# Substitutions in a nanobody against an Alcanivoracaceae signal transduction protein

The target is a hybrid signal transduction histidine kinase and diguanylate cyclase/phosphodiesterase from Alcanivoracaceae.

Target sequence, possibly a single domain: MSRQEAVDLAVIQELKEVMGADFPRLVVSFVKDGEQRLRAIQGGLVAADVEVVRQQAHSFKGSSGNLGAVRVSALCLEMESAARDGDLAVAASLFDPLREAFESARMRLESL

Starting nanobody, numbered sequentially along the chain: QVQLVESGGGLVQPGGRLRLSCAASGFTSPIAIMQWYRQSPGTERELVAAIFSINGLTDYGDSVKGRFTISRDNAKTTVYLEMNSLKPEDTATYYCSAKASRRDYWGRGTQVTVSS

The predicted pose of the binder on its target:
Amino acid sequence: MSRQEAVDLAVIQELKEVMGADFPRLVVSFVKDGEQRLRAIQGGLVAADVEVVRQQAHSFKGSSGNLGAVRVSALCLEMESAARDGDLAVAASLFDPLREAFESARMRLESL
Amino acid sequence: QVQLVESGGGLVQPGGRLRLSCAASGFTSPIAIMQWYRQSPGTERELVAAIFSINGLTDYGDSVKGRFTISRDNAKTTVYLEMNSLKPEDTATYYCSAKASRRDYWGRGTQVTVSS
Repeated sequence: MSRQEAVDLAVIQELKEVMGADFPRLVVSFVKDGEQRLRAIQGGLVAADVEVVRQQAHSFKGSSGNLGAVRVSALCLEMESAARDGDLAVAASLFDPLREAFESARMRLESL
Repeated sequence: QVQLVESGGGLVQPGGRLRLSCAASGFTSPIAIMQWYRQSPGTERELVAAIFSINGLTDYGDSVKGRFTISRDNAKTTVYLEMNSLKPEDTATYYCSAKASRRDYWGRGTQVTVSS
């Protein structure tokens, strides 16, 4: 699958089958968590707090990847790496793409 | 033979705390969700808390938000419910539930009584 896909539909379809009526609850929880993490990442970037950025990106990478939000996960991996290396300029440059990827994943997950 | 065994219930005074445990065994498929539900006589079961195994995210019923915390051990075979600031309204039978292989499994429940 191309990296421009917001979600991996095969992963999501399997999750919907396993979870049934509970899938919307997982989506709500993911959206709420993602919004909190984006705020925390932005705050960490403003404060030049590389550890906050790294920690939040690491966690967001895991939760998004396991849900099939593959573009969010890929951008979180890049941001985690940049923050681990202390490169705030690179980490900051990834924030707008990350926010856009999250919004795309959210819209797709909420429509399923 | 799937089993969900709850423990930790009891009698406690208002404002007190309890910790419930639910040990899961016999599952041959990955557990997707571990949950706590509760039921008082004459009412329907209501969701208390859930933890999603795939990503560790949690969800809570409105009446317990901020007072109760769901968690699981590293082996992901036991789920806990930390209950703080207990109120008489929290008196109920608490049931552990797991969803695996598109099926819901239930424990036998543990009684929590909050009384002066």

All structures and outcomes here are computed, so each verdict reflects a predicted interface and not a measured affinity.

## Phe52 to Met

The first candidate changes Phe52 to Met in CDR2 of the starting nanobody, which has no reliable placement on the target. It is expected to be a weaker binder, and the starting design remains the incumbent. The candidate cannot be placed reliably either, so contacts offer no explanation.

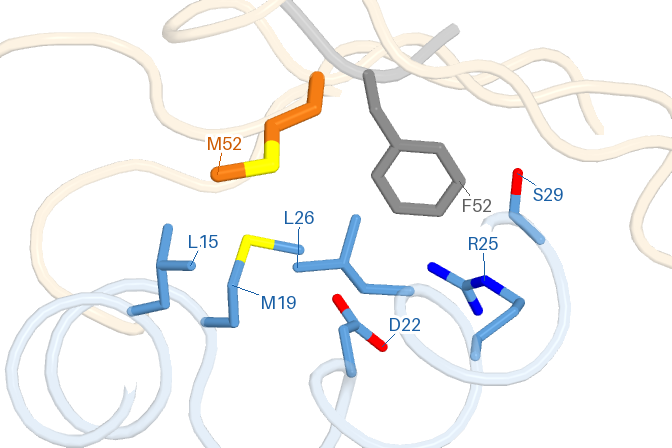
Phe52 to Met, with the old side chain in gray, the new one in orange, and target residues including Met19, Arg25 and Leu26 in blue. Dashes in these pictures mark polar contacts in a single prediction; only those that persist from model to model count as bonds in the text.

## Asn55 to Phe

Also in CDR2, Asn55 to Phe replaces a polar residue with no established contacts. This candidate is expected to be a stronger binder and becomes the incumbent. A defined pose emerges, with Phe55 against the target's Leu15, Leu26, Asn66 and Leu67. A nonpolar side chain probably suits this leucine-rich helical surface better than an amide does.

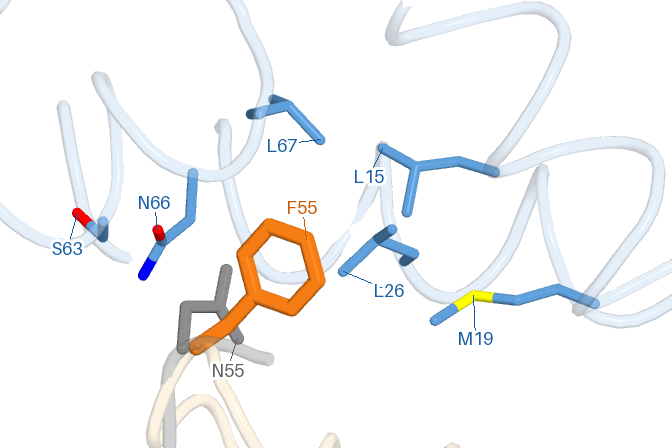
Asn55 to Phe, with target residues including Leu15, Leu26, Asn66 and Leu67.

## Ile33 to Leu and Arg102 to Gly

Ile33 to Leu alters a CDR1 residue lying against target Met19 and Asp22. Arg102 to Gly removes a CDR3 side chain that rests on target Glu17, forming a salt bridge with it and a hydrogen bond to its backbone. The pair is expected to give a stronger binder, and both substitutions are carried forward.

Leu33 keeps the same partners, while Gly102 makes a backbone-to-backbone hydrogen bond with target Val18. A small residue may let the loop approach the helix, although neither substitution can be credited separately.

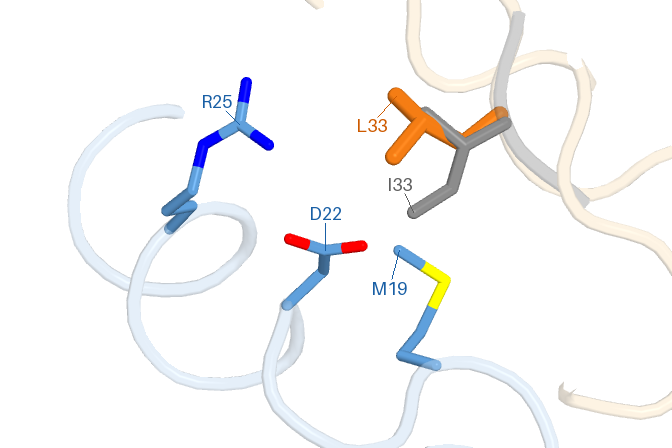
Ile33 to Leu, beside target Met19, Asp22 and Arg25.

## Leu57 to Pro

The binder's Leu57, in CDR2, lies across target Ser29, Phe30 and Asp33. With Leu57 to Pro, the nanobody is expected to be a much weaker binder, so the incumbent stands. Proline only grazes Ser29, and the binder's Phe55 exchanges target Leu15 for Phe30. The compact ring probably lacks leucine's reach and may also distort the loop.

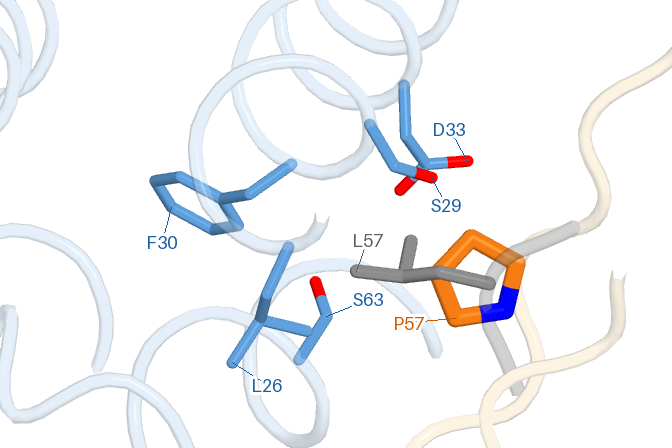
Leu57 to Pro, with target residues including Ser29, Phe30 and Asp33.

## Lys99 to Glu

Lys99 to Glu reverses the charge of a CDR3 residue that contacts target Met19 and forms a salt bridge with target Asp22. A much weaker binder is expected, and lysine is retained. The candidate has no dependable pose, plausibly because attraction to Asp22 gives way to repulsion between carboxylates.

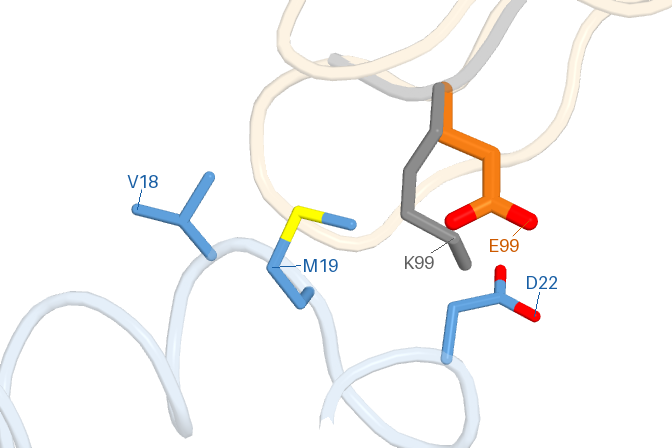
Lys99 to Glu, laid onto the earlier design's pose, with target Val18, Met19 and Asp22.

## Ala32 to Thr and Gly102 to Thr

This candidate combines Ala32 to Thr in CDR1 with Gly102 to Thr. The alanine lightly touches target Val18 and Met19, and the glycine bonds to the Val18 backbone. The result is expected to be a much weaker binder and is set aside.

Thr32 remains marginal, Thr102 holds no steady contact, and the binder's Leu33 and Lys99 both lose target Met19. An unfavorable approach of binder Asp104 to target Asp22 also disappears. Branched threonine may push these loops away, though which substitution matters more is unresolved.

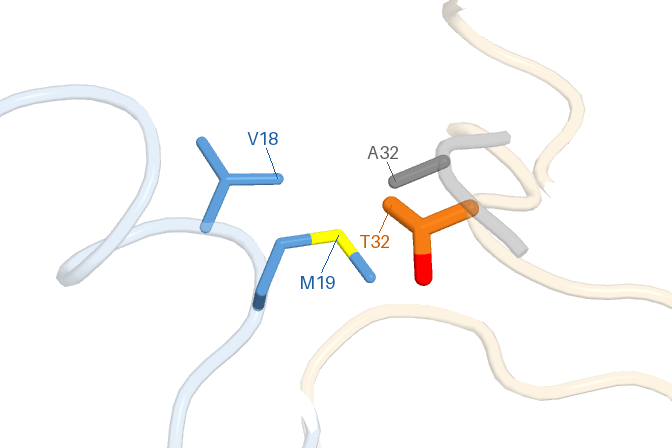
Ala32 to Thr, beside target Val18 and Met19.

## Gln35 to Trp

Gln35 to Trp replaces a CDR1 residue that hydrogen bonds to target Arg25. The candidate is expected to be a much weaker binder than the incumbent, which is kept. No reliable pose remains. The bulky indole probably fits poorly here, and it cannot accept a hydrogen bond as the glutamine oxygen can.

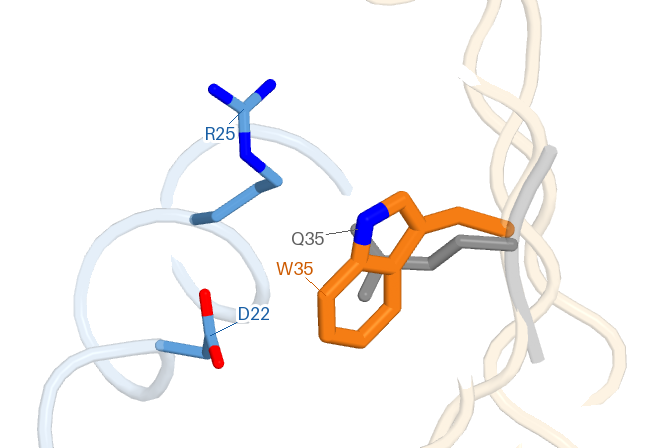
Gln35 to Trp, with target Asp22 and Arg25.

## Phe55 to Val

Phe55 to Val shrinks the binder side chain that meets target Leu15, Leu26, Asn66 and Leu67. The substitution is expected to make a stronger binder, and it enters the incumbent.

Val55 retains all those partners except Leu15, which the binder's neighboring Ile54 takes up while losing its backbone hydrogen bond to Asn66. The smaller residue may leave room for Ile54 to settle onto the hydrophobic surface.

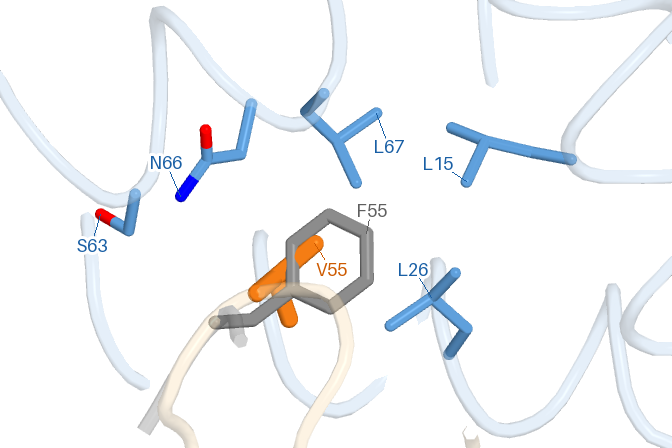
Phe55 to Val, with target residues including Leu15, Leu26, Asn66 and Leu67.

## Asp59 to Leu and Lys99 to Tyr

Asp59 to Leu in CDR2 and Lys99 to Tyr in CDR3 remove charges that pair with target Lys32 and Asp22, respectively; Lys99 also contacts target Met19. This candidate is expected to be a much weaker binder, and neither change is kept. It cannot be placed with confidence. The lost salt bridges are a likely cause, but their contributions cannot be separated.

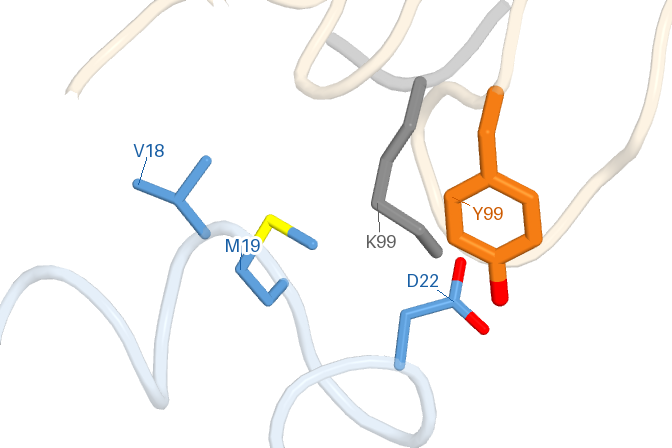
Lys99 to Tyr, with target Val18, Met19 and Asp22.

## Val55 to Pro and Asp59 to Glu

Val55 to Pro alters the binder's contact with target Leu26, Asn66 and Leu67, while Asp59 to Glu lengthens the side chain paired with target Lys32. Together they are expected to yield a much stronger binder, which becomes the incumbent.

Pro55 rests only on Asn66, but the binder's Ile54 gains target Leu26, Ser63 and Asn66. Glu59 moves the salt bridge to target Arg25. Proline may hold the loop in a shape that seats Ile54, and glutamate may reach a better partner; either or both could account for the gain.

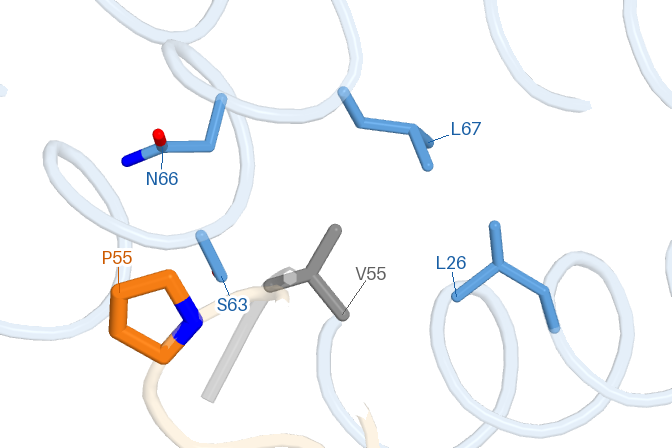
Val55 to Pro, with target Leu26, Ser63, Asn66 and Leu67.

## Phe52 to Ser and Lys99 to Val

The incumbent's Phe52 covers target Met19, Arg25, Leu26 and Ser29, and its Lys99 meets target Met19 and Asp22. Changing Phe52 to Ser and Lys99 to Val is expected to produce a much weaker binder, so both are discarded.

The pose shifts: Ser52 only brushes Leu26 and Ser29, and Val99 lies against Arg25. The binder's Leu33 loses its partners and Ala32 trades target Val18 for Asp22, while Pro30 reaches Met19 and Pro55 gains a backbone hydrogen bond to target Asn66. These new contacts apparently cannot offset the combined loss of the ring and the salt bridge.

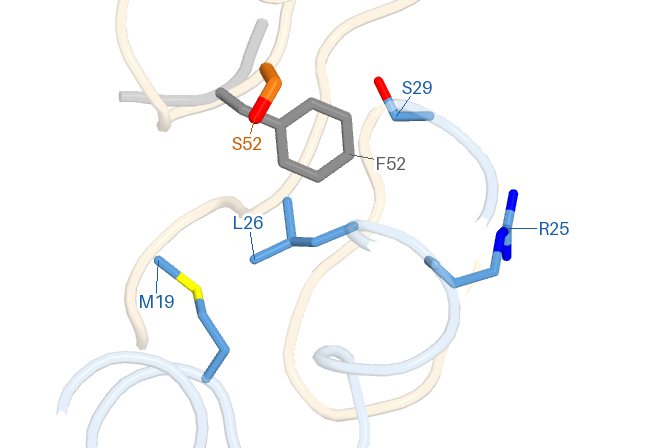
Phe52 to Ser, with target Met19, Arg25, Leu26 and Ser29.

## Leu57 to Ser

Leu57 to Ser puts a small polar residue where leucine spans target Ser29, Phe30 and Asp33. The expectation is a much weaker binder, and leucine stays.

Ser57 hydrogen bonds to Ser29, and binder Pro55 picks up Phe30. However, binder Ile54 loses target Leu26 and Ser63, and binder Ala32 loses target Val18. The hydrogen bond seems a poor exchange for nonpolar bulk that supports the wider interface.

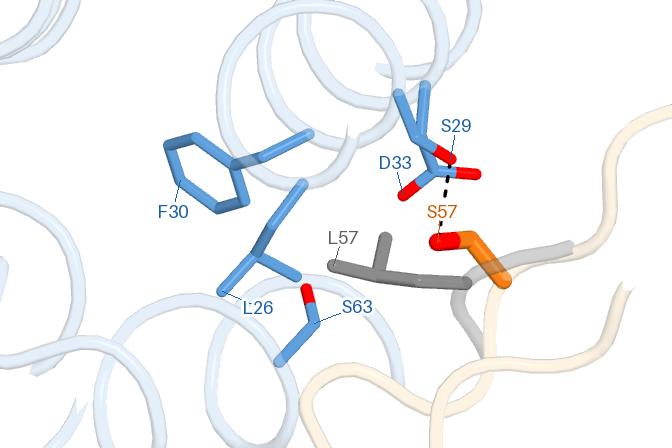
Leu57 to Ser, with target residues including Ser29, Phe30 and Asp33.

## Phe52 to Met and Pro55 to Leu

Phe52 to Met replaces the ring lying on target Met19, Arg25, Leu26 and Ser29, and Pro55 to Leu replaces the residue against target Asn66. The candidate is expected to be a much weaker binder and is not adopted.

Met52 loses Met19, whereas Leu55 adds target Leu26 and Leu67. Binder Ile54 exchanges its packing against target Ser63 and Asn66 for contact with Met19 and a backbone hydrogen bond to Asn66, and binder Leu57 loses target Phe30. Flexible side chains in place of rings may loosen the fit of CDR2.

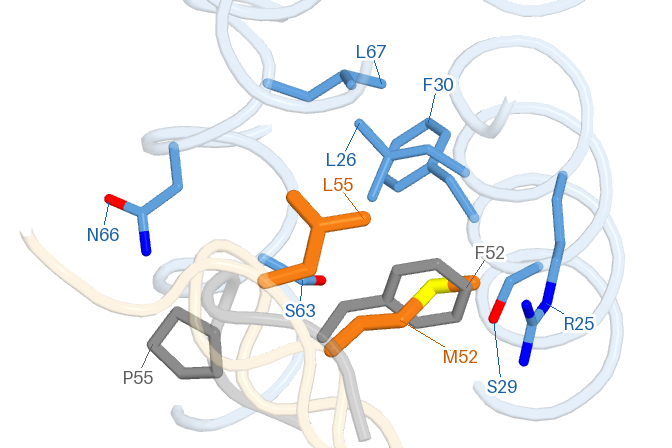
Phe52 to Met and Pro55 to Leu, with target residues including Arg25, Leu26, Ser29, Asn66 and Leu67.

## Ile54 to Val and Pro55 to Asn

Ile54 to Val shortens a side chain contacting target Leu15, Leu26, Ser63, Asn66 and Leu67, and Pro55 to Asn restores the starting residue beside Asn66. This nanobody is expected to be a weaker binder, leaving the incumbent in place.

Val54 loses Ser63 and Leu67 but adds a backbone hydrogen bond to Asn66. Asn55 makes only glancing contacts, and binder Thr58 loses its backbone hydrogen bond to target Ser29. Reduced nonpolar coverage and a freer loop may both contribute.

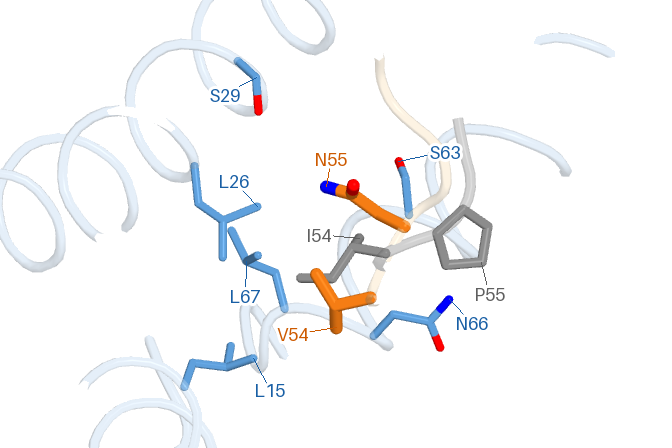
Ile54 to Val and Pro55 to Asn, with target residues including Leu15, Leu26, Ser63 and Asn66.

## Gly56 to Arg and Gly102 to Ser

Gly56 to Arg affects a CDR2 residue just touching target Asp33, and Gly102 to Ser affects the backbone partner of target Val18. With both, the candidate is expected to be a much weaker binder and is dropped.

Arg56 finds no stable partner, and Ser102 bonds instead to the backbone of target Glu17. Binder Pro55 gains target Ser63, but Ile54 loses target Leu15 and Leu26, and binder Ala32 loses Val18. Replacing either glycine could disturb how its loop sits.

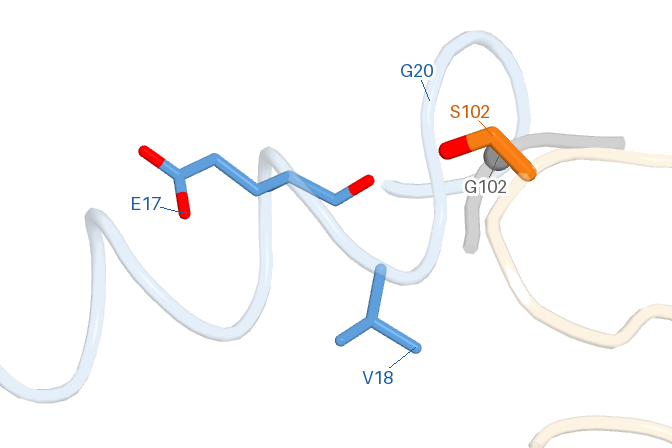
Gly102 to Ser, with target Glu17, Val18 and Gly20.

## Gly102 to Ser

Here Gly102 to Ser is made alone, at the residue bonded to the backbone of target Val18. It is expected to give a binder of about equal strength, and the incumbent keeps glycine. Ser102 preserves the backbone hydrogen bond, so a small side chain appears tolerable. The preceding loss therefore probably arises from Arg56, alone or in combination with serine.

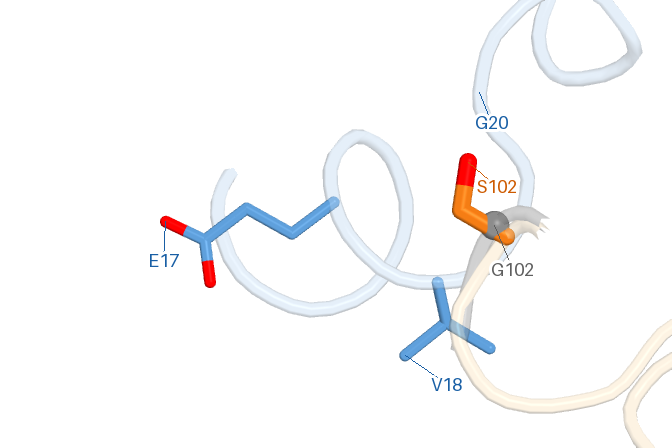
Gly102 to Ser, beside target Glu17, Val18 and Gly20.

## Phe52 to Trp and Leu57 to Glu

Phe52 to Trp enlarges the ring against target Met19, Arg25, Leu26 and Ser29, while Leu57 to Glu introduces a charge beside target Ser29, Phe30 and Asp33. A much weaker binder is expected, and the incumbent is unchanged. No trustworthy pose is found. Crowding by tryptophan and repulsion between glutamate and Asp33 are both plausible causes.

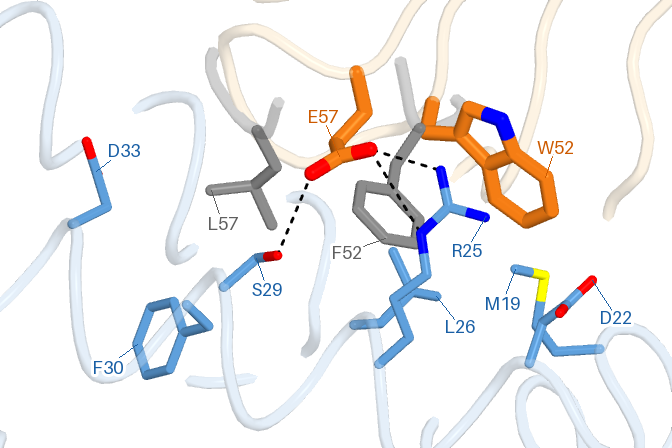
Phe52 to Trp and Leu57 to Glu, with target residues including Met19, Arg25, Leu26, Phe30 and Asp33.

## Leu57 to Met

Leu57 to Met keeps a nonpolar side chain where the binder meets target Ser29, Phe30 and Asp33. The candidate is expected to be a weaker binder and is not retained. Met57 holds those partners and adds target Leu26, so the contacts do not explain the decline. Ordering the more flexible methionine may carry a cost.

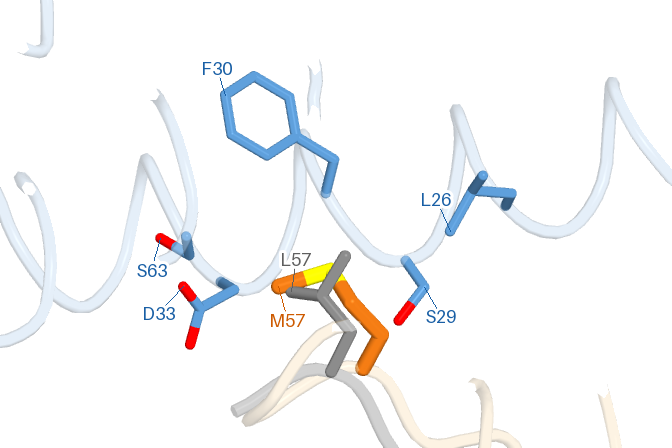
Leu57 to Met, with target residues including Leu26, Ser29, Phe30 and Asp33.

## The final design and what the predictions favor

The best design overall is the incumbent established by Val55 to Pro and Asp59 to Glu. Relative to the start, it carries Ile33 to Leu, Asn55 to Pro, Asp59 to Glu and Arg102 to Gly. It is expected to be a much stronger binder than the starting nanobody, and its interface is predicted with confidence.

Final sequence: QVQLVESGGGLVQPGGRLRLSCAASGFTSPIALMQWYRQSPGTERELVAAIFSIPGLTEYGDSVKGRFTISRDNAKTTVYLEMNSLKPEDTATYYCSAKASGRDYWGRGTQVTVSS

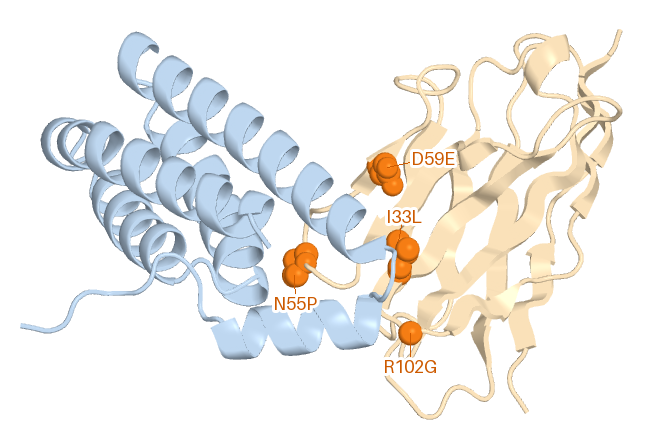
The final complex, with the target in pale blue, the binder in pale orange, and side chains that differ from the start as orange spheres.

The predictions favor a closely fitted, nonpolar CDR2 against the target's helices. Binder Phe52 covers target Met19, Arg25, Leu26 and Ser29, and binder Ile54 occupies the patch around target Leu15, Leu26 and Leu67. Position 55 suits a compact nonpolar residue: valine is preferred to phenylalanine, and proline does best in the company of Glu59. At position 57, beside target Phe30, leucine is preferred to methionine and strongly preferred to proline or serine.

Around this core, binder Ala32 and Leu33 cover target Val18 and Met19, and the favored polar residues complement their partners. Binder Lys99 pairs with target Asp22, while binder Gln35 and Glu59 engage target Arg25. Backbone hydrogen bonds join binder Thr58 to target Ser29 and binder position 102, either glycine or serine, to target Val18. Like charges remain close between binder Lys65 and target Lys32, and between binder Asp104 and target Asp22, but neither binder position has been varied.

The predictions argue against an acid at binder position 99, tryptophan at 35, methionine at 52 and probably arginine at 56. Other replacements of Phe52 or Lys99, and threonine at 32 and 102, fare poorly too, although they appear only in paired substitutions. Overall, the favored side chains are those that let their neighbors stay seated on the target, even when an alternative would touch more of it.